The target was an (S)-ureidoglycine aminohydrolase cupin domain-containing protein from Actinomycetes.

Target sequence: MSSIRKFDPKTIAVESKPRDDSDAQVWANRLYTSADEKQFHGVWQAAPGVHANLPGQETVVVLEGRATVTGQNGASIDVAAGDLVFVDAGEVATWTVHEQLRKVFVINTP

Starting nanobody binder: AVQLQASGGGFVQPGGSLRLSCAASGFTFSINTMGWFRQAPGKEREFVSYIGGIKGTTYYADSVKGRFTISRDNSKNTVYLQMNSLRAEDTATYYCAKERPYDGGFKEEEYSYWGQGTQVTVSS

Co-folded model of the target and the binder:
Amino acid sequence: MSSIRKFDPKTIAVESKPRDDSDAQVWANRLYTSADEKQFHGVWQAAPGVHANLPGQETVVVLEGRATVTGQNGASIDVAAGDLVFVDAGEVATWTVHEQLRKVFVINTP
Amino acid sequence: AVQLQASGGGFVQPGGSLRLSCAASGFTFSINTMGWFRQAPGKEREFVSYIGGIKGTTYYADSVKGRFTISRDNSKNTVYLQMNSLRAEDTATYYCAKERPYDGGFKEEEYSYWGQGTQVTVSS
């Protein structure tokens, strides 16, 4: 069992996902699942559109694209390539993707 | 913590009906896809049905399509499986599960938080 792995997150292949919580095409590649199934890490890609996300706590590095991330109380931030983004556990974040976006995600569920 | 509790199983004759319930807590139920899986003794857990949270899109395994109906009540944080025209091959422990983040579909590994399930026995 390998214990050290390296990927190029900008180019790694991603798989089309049938997402009910998105109004546009989504792709993902879940590269890590913890033994207790509470941590999930990988790459996510989305076409322009509205994508509702509720992953638990999420840490994101945006690799490509642009989006507005809106919390459930209406507060929002604009994000683009190079940004480090934190979504607190319990936040229902909506990603309004303006240009196709690719992100590394690190998710910790409660 | 996320908790899922399936109930409503029992003994039924072939051709009969049962309605299963799955009470959920510990996450925002209304936007999450929920799934039903089943496992007969000595067999792998197999997909039965899922229902999306946002749009409510439903999907069924071929073996149950037309006989089973999945639904949800977001005010009660509960997903249901109405099982009609039951057959002996439907005998199994039925489990509900929550999709993993950014996953979803027909595969067991795309879901988490399995409970103890509820037994359905169709005796011929």

Nothing here was measured: all structures and outcomes are computed predictions.

## Variant 1: Arg100Tyr, Gly104Val

In the binder's CDR3 loop, Arg100 formed a salt bridge with target Glu37 and lay against Phe40, near the like-charged Arg30. Binder Gly104 grazed target Pro18 and Arg19. The pair was predicted to weaken binding relative to the starting design, the initial reference. No reliable pose emerged to explain why.

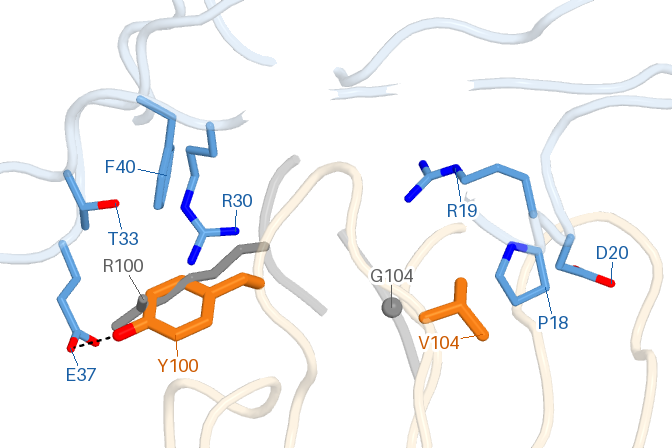
Arg100Tyr and Gly104Val near target Arg19, Arg30, Glu37 and Phe40, with old side chains gray, new ones orange and target residues blue. The close-ups each come from a single predicted structure, whose polar contacts are dashed; the text goes by what most predictions agree on, which may be fewer bonds.

## Variant 2: Glu99Asp, Glu109Gln

Binder Glu99 formed a salt bridge with target Arg19, while binder Glu109 brushed target Arg30. The change was computed to be unfavorable. The new contacts were uncertain, but the shorter aspartate may have reached the arginine less easily.

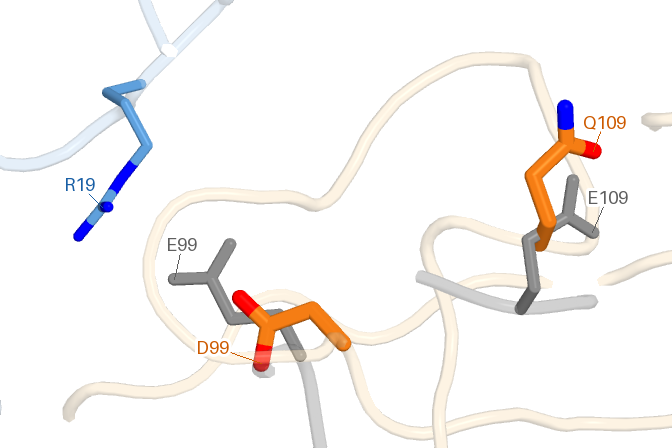
Glu99Asp and Glu109Gln with target Arg19.

## Variant 3: Tyr102His, Gly104Leu

Binder Tyr102 nestled among target Trp44, Phe105 and Ile107 and hydrogen-bonded to Asn53, Glu58 and Lys103; binder Gly104 made little contact. By the model, this variant was far less likely to bind. It could not be placed reliably, though histidine may have underfilled the pocket, or leucine crowded the loop.

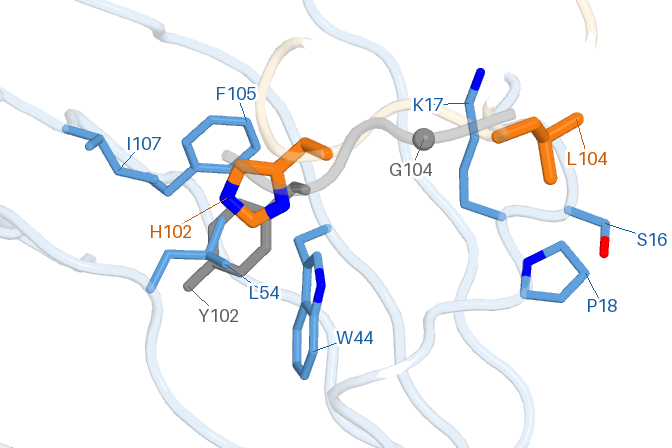
Tyr102His and Gly104Leu near target Lys17, Trp44 and Phe105.

## Variant 4: Gly52Lys, Pro101Leu

Gly52, in the binder's CDR2, skimmed target Asp20, and binder Pro101 rested on target Phe40, Pro55 and Ile107. The substitutions were expected to reduce affinity sharply. With two changes and no dependable pose, the cause remained open.

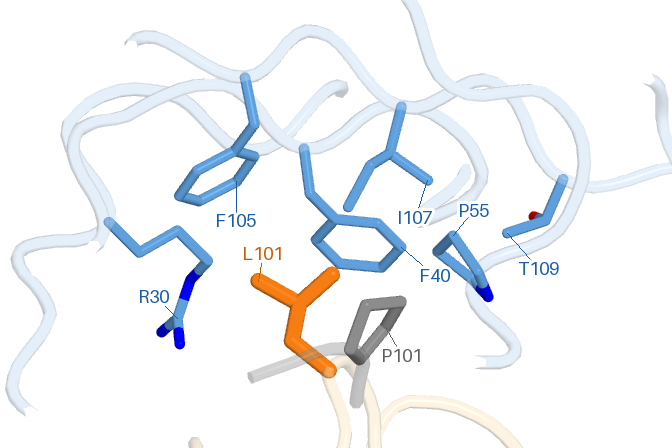
Pro101Leu laid onto the reference pose, near target Phe40, Pro55 and Ile107.

## Variant 5: Glu99Asp, Tyr113Phe

Binder Glu99 paired with target Arg19, and binder Tyr113 lightly contacted target Glu37, Lys38 and Thr109. The variant was far inferior by the score, and its placement was unresolved. Both Asp99 variants had lost ground, casting suspicion on the shorter acid without isolating it.

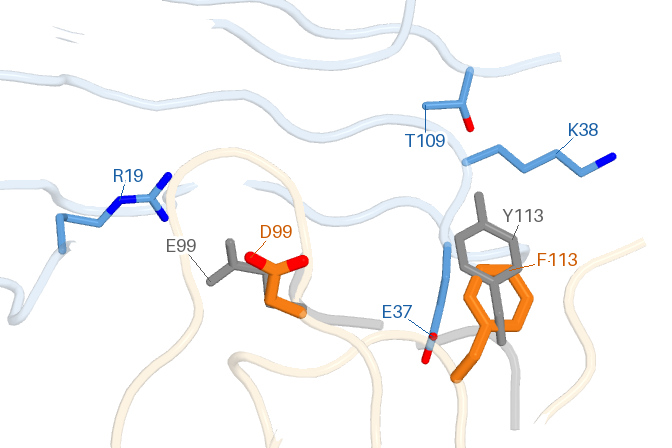
Glu99Asp and Tyr113Phe with target Arg19, Glu37, Lys38 and Thr109.

## Variant 6: Gly56Pro, Asp103Glu

The backbone of binder Gly56 hydrogen-bonded to target Asp20. Binder Asp103 made salt bridges to target Lys17 and Arg30 and a backbone hydrogen bond to Arg19. Binding was predicted to weaken greatly. No trustworthy pose resulted, but proline, rigid and lacking an amide hydrogen, could have disrupted the CDR2 turn.

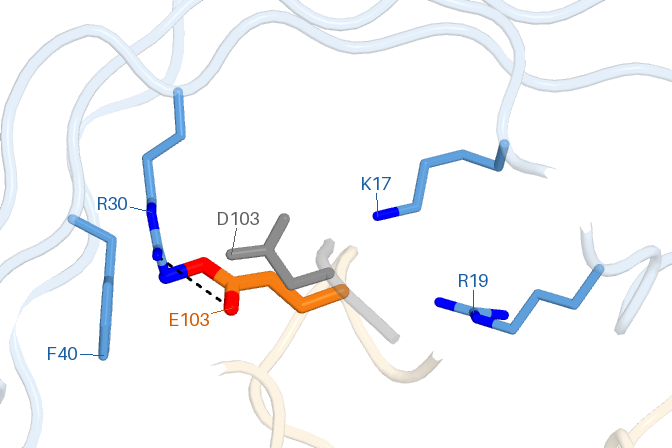
Asp103Glu with target Lys17, Arg19, Arg30 and Phe40.

## Variant 7: Pro101Leu

Binder Pro101, seated against target Phe40, Pro55 and Ile107, was now replaced alone. The result was computed to be strongly unfavorable, so this substitution could have sufficed for variant 4's loss. The pose was uncertain, but since leucine is also hydrophobic, proline's compact shape or backbone restraint probably mattered.

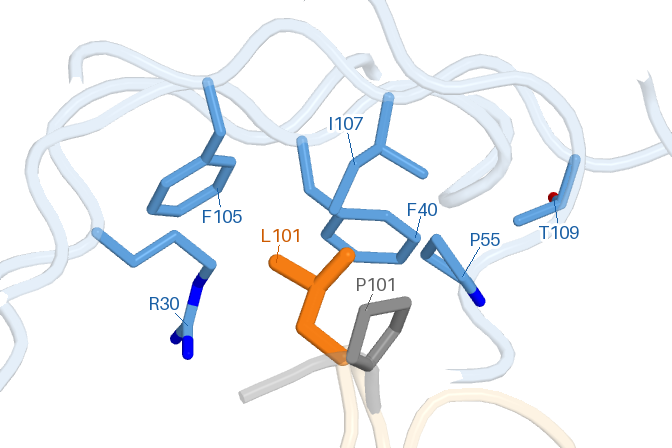
Pro101Leu overlaid on the reference pose beside target Phe40, Pro55 and Ile107.

## Variant 8: Lys55Asn, Glu109Arg

Binder Lys55 lay against target Asp20, bonded to it through its backbone, and hydrogen-bonded to the backbone of target Ser22. Binder Glu109 just reached target Arg30. The pair was expected to reduce affinity. No clear pose was found, although a new positive charge near Arg30 might have been repelled.

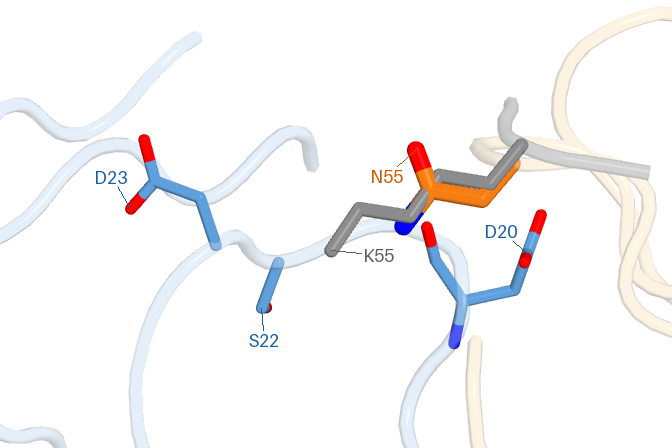
Lys55Asn laid onto the reference pose, with target Asp20, Ser22 and Asp23.

## Variant 9: Ile54Tyr, Glu99Gln

Binder Ile54 touched target Asp21 and made a backbone hydrogen bond to Asp20, while binder Glu99 paired with target Arg19. This variant was predicted to strengthen binding and became the reference.

Tyr54 lay against target Asp21 and Asn53, and Gln99 had no steady partner. The salt bridge was thus dispensable in this setting. The broader aromatic surface may have helped, but neither substitution was tested alone.

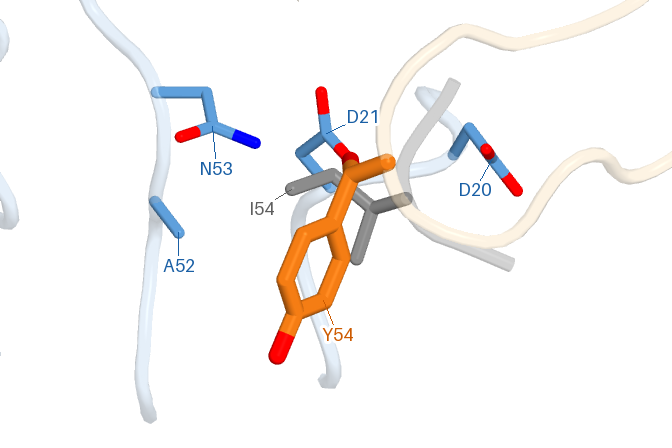
Ile54Tyr with target Asp20, Asp21, Ala52 and Asn53.

## Variant 10: Arg100Ile

Binder Arg100 bridged to target Glu37 and touched Phe40, but sat close to the positive Arg30. The substitution was expected to enhance affinity and was carried forward.

Ile100 packed against target Arg30 and Phe40, and both its backbone and binder Gln99 hydrogen-bonded to target Arg19. Relieving repulsion while keeping nonpolar contact probably outweighed the lost salt bridge. Tyrosine had also removed the charge in variant 1, but was bulkier and came with Gly104Val.

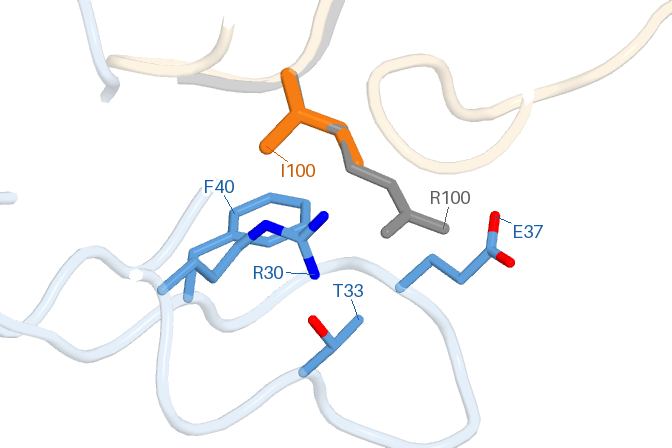
Arg100Ile with target Arg30, Thr33, Glu37 and Phe40.

## Variant 11: Gly52His, Gly53Ser

Binder Gly52 grazed target Asp20, to which binder Gly53 made a backbone hydrogen bond. By the score, the variant was far inferior to the reference. His52 reached target Arg19 and Asp21, but the binder shifted, and its residues 53 to 55 lost their backbone bonds to Asp20. This turn apparently had little room for added side chains.

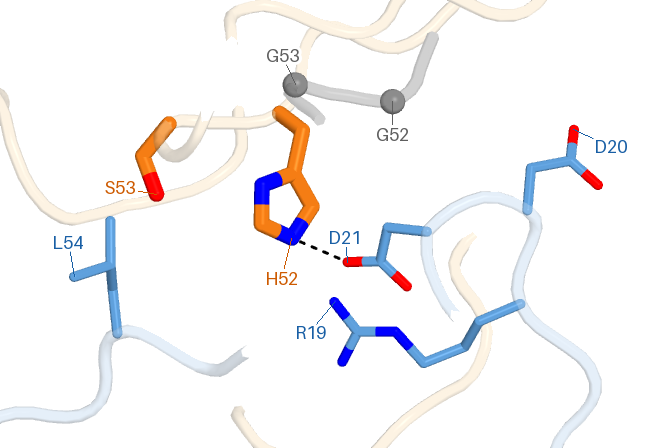
Gly52His and Gly53Ser with target Arg19, Asp20, Asp21 and Leu54.

## Variant 12: Pro101Asn, Gly104Ser

Binder Pro101 sat on target Phe40, Pro55 and Ile107, and binder Gly104 skimmed target Lys17 and Pro18. The model judged binding much less likely and gave no reliable pose. A polar, more flexible replacement for proline plausibly suited this hydrophobic patch poorly.

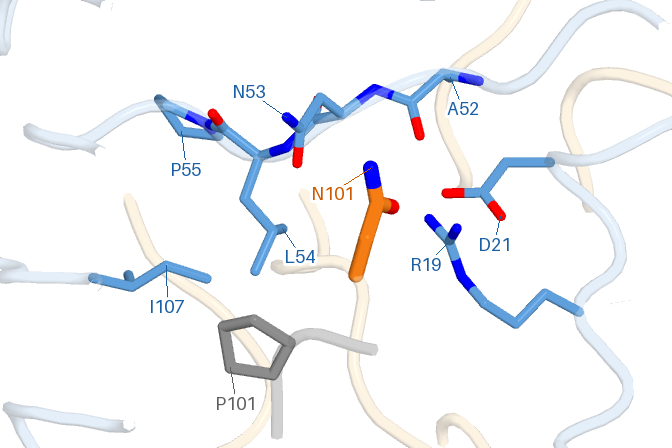
Pro101Asn near target Leu54, Pro55 and Ile107.

## Variant 13: Tyr102Lys, Tyr113Ala

Binder Tyr102 filled its pocket, bonding to target Glu58 and Lys103. Binder Tyr113 by now hydrogen-bonded to target Thr109 and the Glu37 backbone. Predicted binding was essentially unchanged, and the reference stayed.

Lys102 ran along target Trp44, Phe105 and Ile107, hydrogen-bonded to Asn53 and formed a salt bridge with Glu58. Its long nonpolar stem and charged tip may have offset both the repulsion from target Lys103 and the bonds that Ala113 gave up.

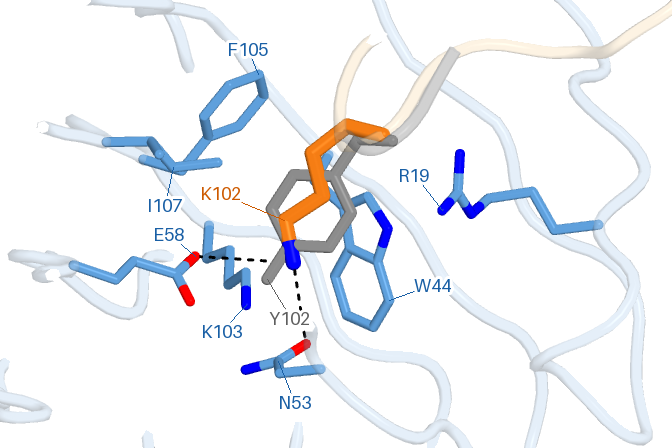
Tyr102Lys among target Trp44, Asn53, Glu58 and Lys103.

## Variant 14: Tyr54Arg, Gln99Trp

Binder Tyr54 contacted target Asp20, Asp21 and Ala52, and binder Gln99 hydrogen-bonded to target Arg19. The pair was computed to be highly unfavorable. The geometry was unresolved, so whether the lost tyrosine ring or the bulky tryptophan was responsible remained unclear.

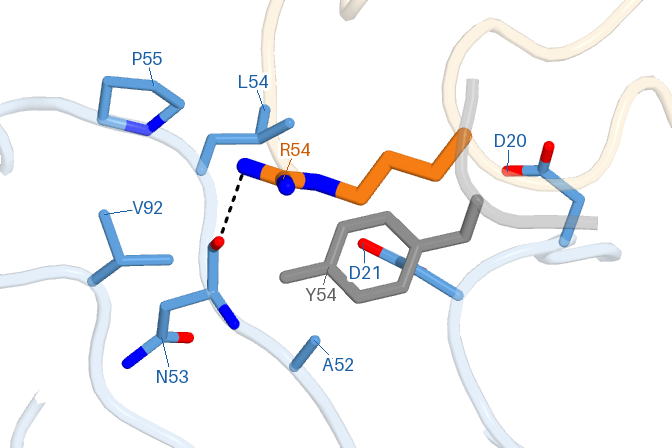
Tyr54Arg near target Asp20, Asp21 and Ala52.

## Variant 15: Gly52Ala, Lys107Arg

Binder Gly52 and Lys107 made only glancing contact with target Asp20 and Glu15, respectively. The substitutions were expected to reduce affinity greatly. Arg107 gained a salt bridge to Glu15 and Ala52 pressed on Asp20, but binder Thr57 lost its backbone bond to Asp20 and binder Gln99 released target Arg19. As in variant 11, a side chain at position 52 may have disturbed the turn.

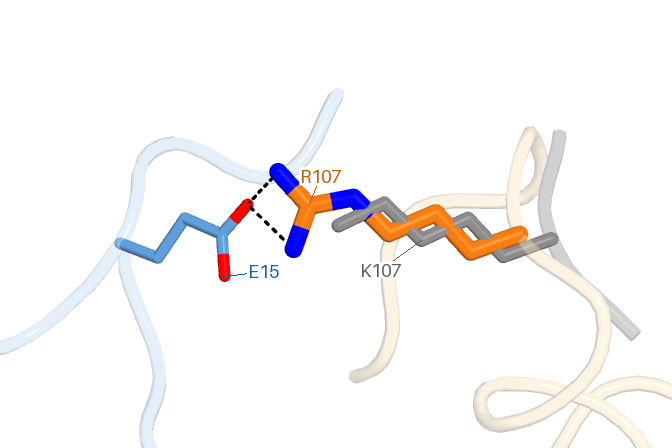
Lys107Arg with target Glu15.

## Variant 16: Asp103Glu, Tyr113Arg

Binder Asp103 bridged target Lys17 and Arg30, while binder Tyr113 bonded to target Glu37 and Thr109. The variant was superior by the score and became the reference.

Glu103 kept both salt bridges and added packing against Arg30. Arg113 kept the tyrosine's partners, lay along Glu37 and also hydrogen-bonded to the backbone of target Pro110. Longer reach at either position could explain the gain. Glutamate's acceptance here also pointed to Gly56Pro as the likelier problem in variant 6.

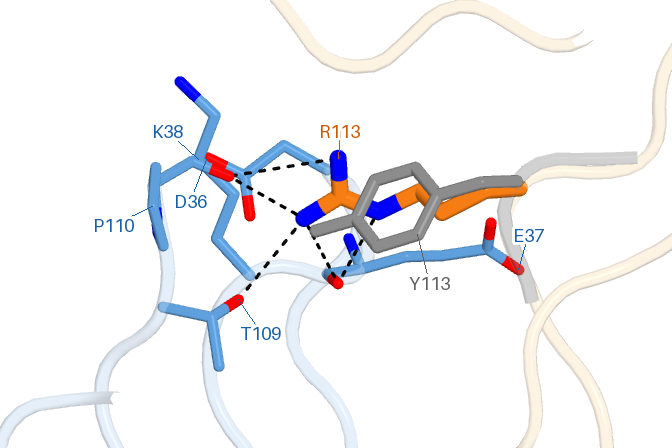
Tyr113Arg near target Glu37, Thr109 and Pro110.

## Variant 17: Tyr102Phe

Binder Tyr102 hydrogen-bonded to target Asn53, Glu58 and Lys103, and this substitution removed only its hydroxyl. Binding was predicted to weaken sharply. Phe102 still contacted target Trp44, Phe105 and Ile107 but made none of those bonds, suggesting that the pocket's polar groups needed a partner.

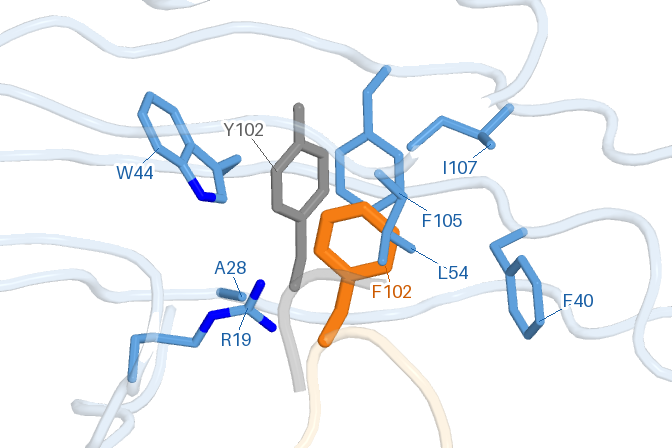
Tyr102Phe among target Phe40, Trp44, Phe105 and Ile107.

## Variant 18: Gly104Tyr, Ser112Asp

Binder Gly104 brushed target Lys17 and Pro18, as binder Ser112 did target Glu37 and Phe40. By the model, the variant was less likely to bind. Tyr104 settled against target Lys17 and Val26, and Asp112 against Phe40, but binder Tyr54 and Lys55 lost their backbone bonds to target Asp20. The added contacts seemingly came at CDR2's expense.

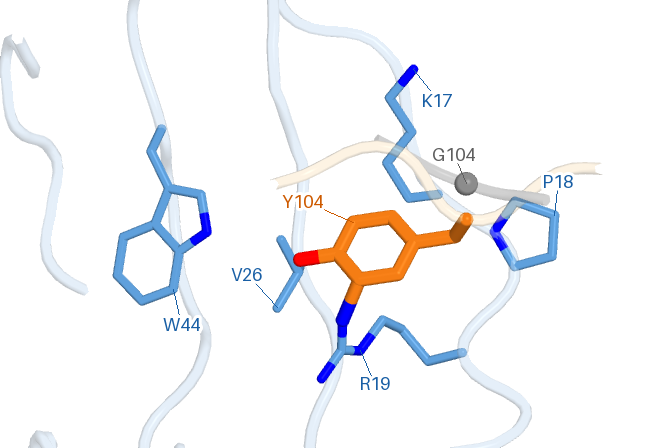
Gly104Tyr near target Lys17, Pro18 and Val26.

## Variant 19: Tyr102Gln

Binder Tyr102 engaged both the hydrophobic wall and the polar groups of the target's pocket. Glutamine was computed to be unfavorable, though less so than phenylalanine. It retained packing and hydrogen-bonded to target Trp44 and Asn53, but missed Glu58. Tyrosine and lysine both reached that acid, which may explain their better showing.

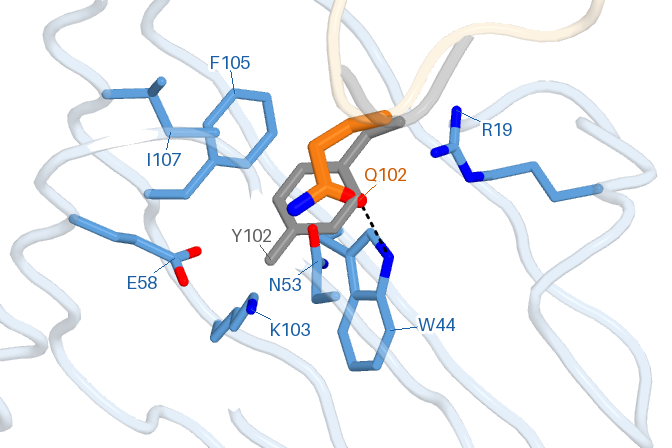
Tyr102Gln among target Trp44, Asn53, Glu58 and Phe105.

## The final design and the target's preferences

Variant 16 was the best overall, far superior to the start by the score and with a confidently predicted interface. It carried Ile54Tyr, Glu99Gln, Arg100Ile, Asp103Glu and Tyr113Arg.

Final sequence: AVQLQASGGGFVQPGGSLRLSCAASGFTFSINTMGWFRQAPGKEREFVSYIGGYKGTTYYADSVKGRFTISRDNSKNTVYLQMNSLRAEDTATYYCAKQIPYEGGFKEEEYSRWGQGTQVTVSS

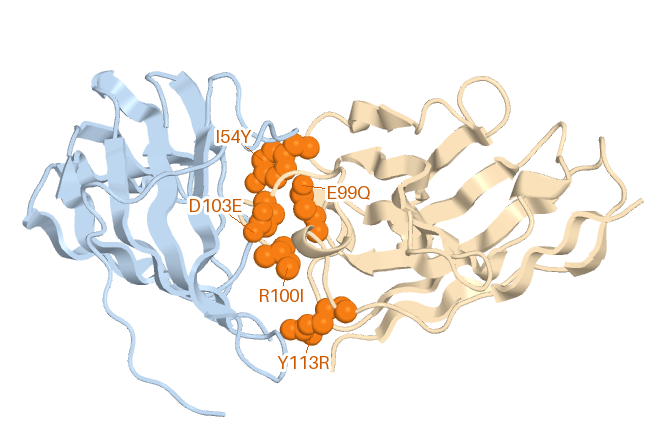
The final complex, with the target pale blue, the binder pale orange and side chains that differ from the start as orange spheres.

The predictions favored an interface centered on binder Tyr102, which combined packing against target Trp44, Phe105 and Ile107 with a polar tip reaching Glu58. Beside it, they favored the binder's rigid Pro101 and nonpolar Ile100 over target Phe40, and an acid at binder position 103 between target Lys17 and Arg30. In CDR2, they favored a glycine-rich turn offering its backbone to target Asp20. An aromatic at binder position 54, a neutral amide at 99 and a long hydrogen-bond donor at 113 were supported only as parts of pairs.

The predictions argued against stripping the polar tip from binder position 102, replacing Pro101, or placing positive charge beside target Arg30. Every variant that replaced a binder glycine at 52, 53, 56 or 104 also fared worse, although always alongside another substitution. New contacts did not compensate when the backbone's hold on target Asp20 loosened in those variants.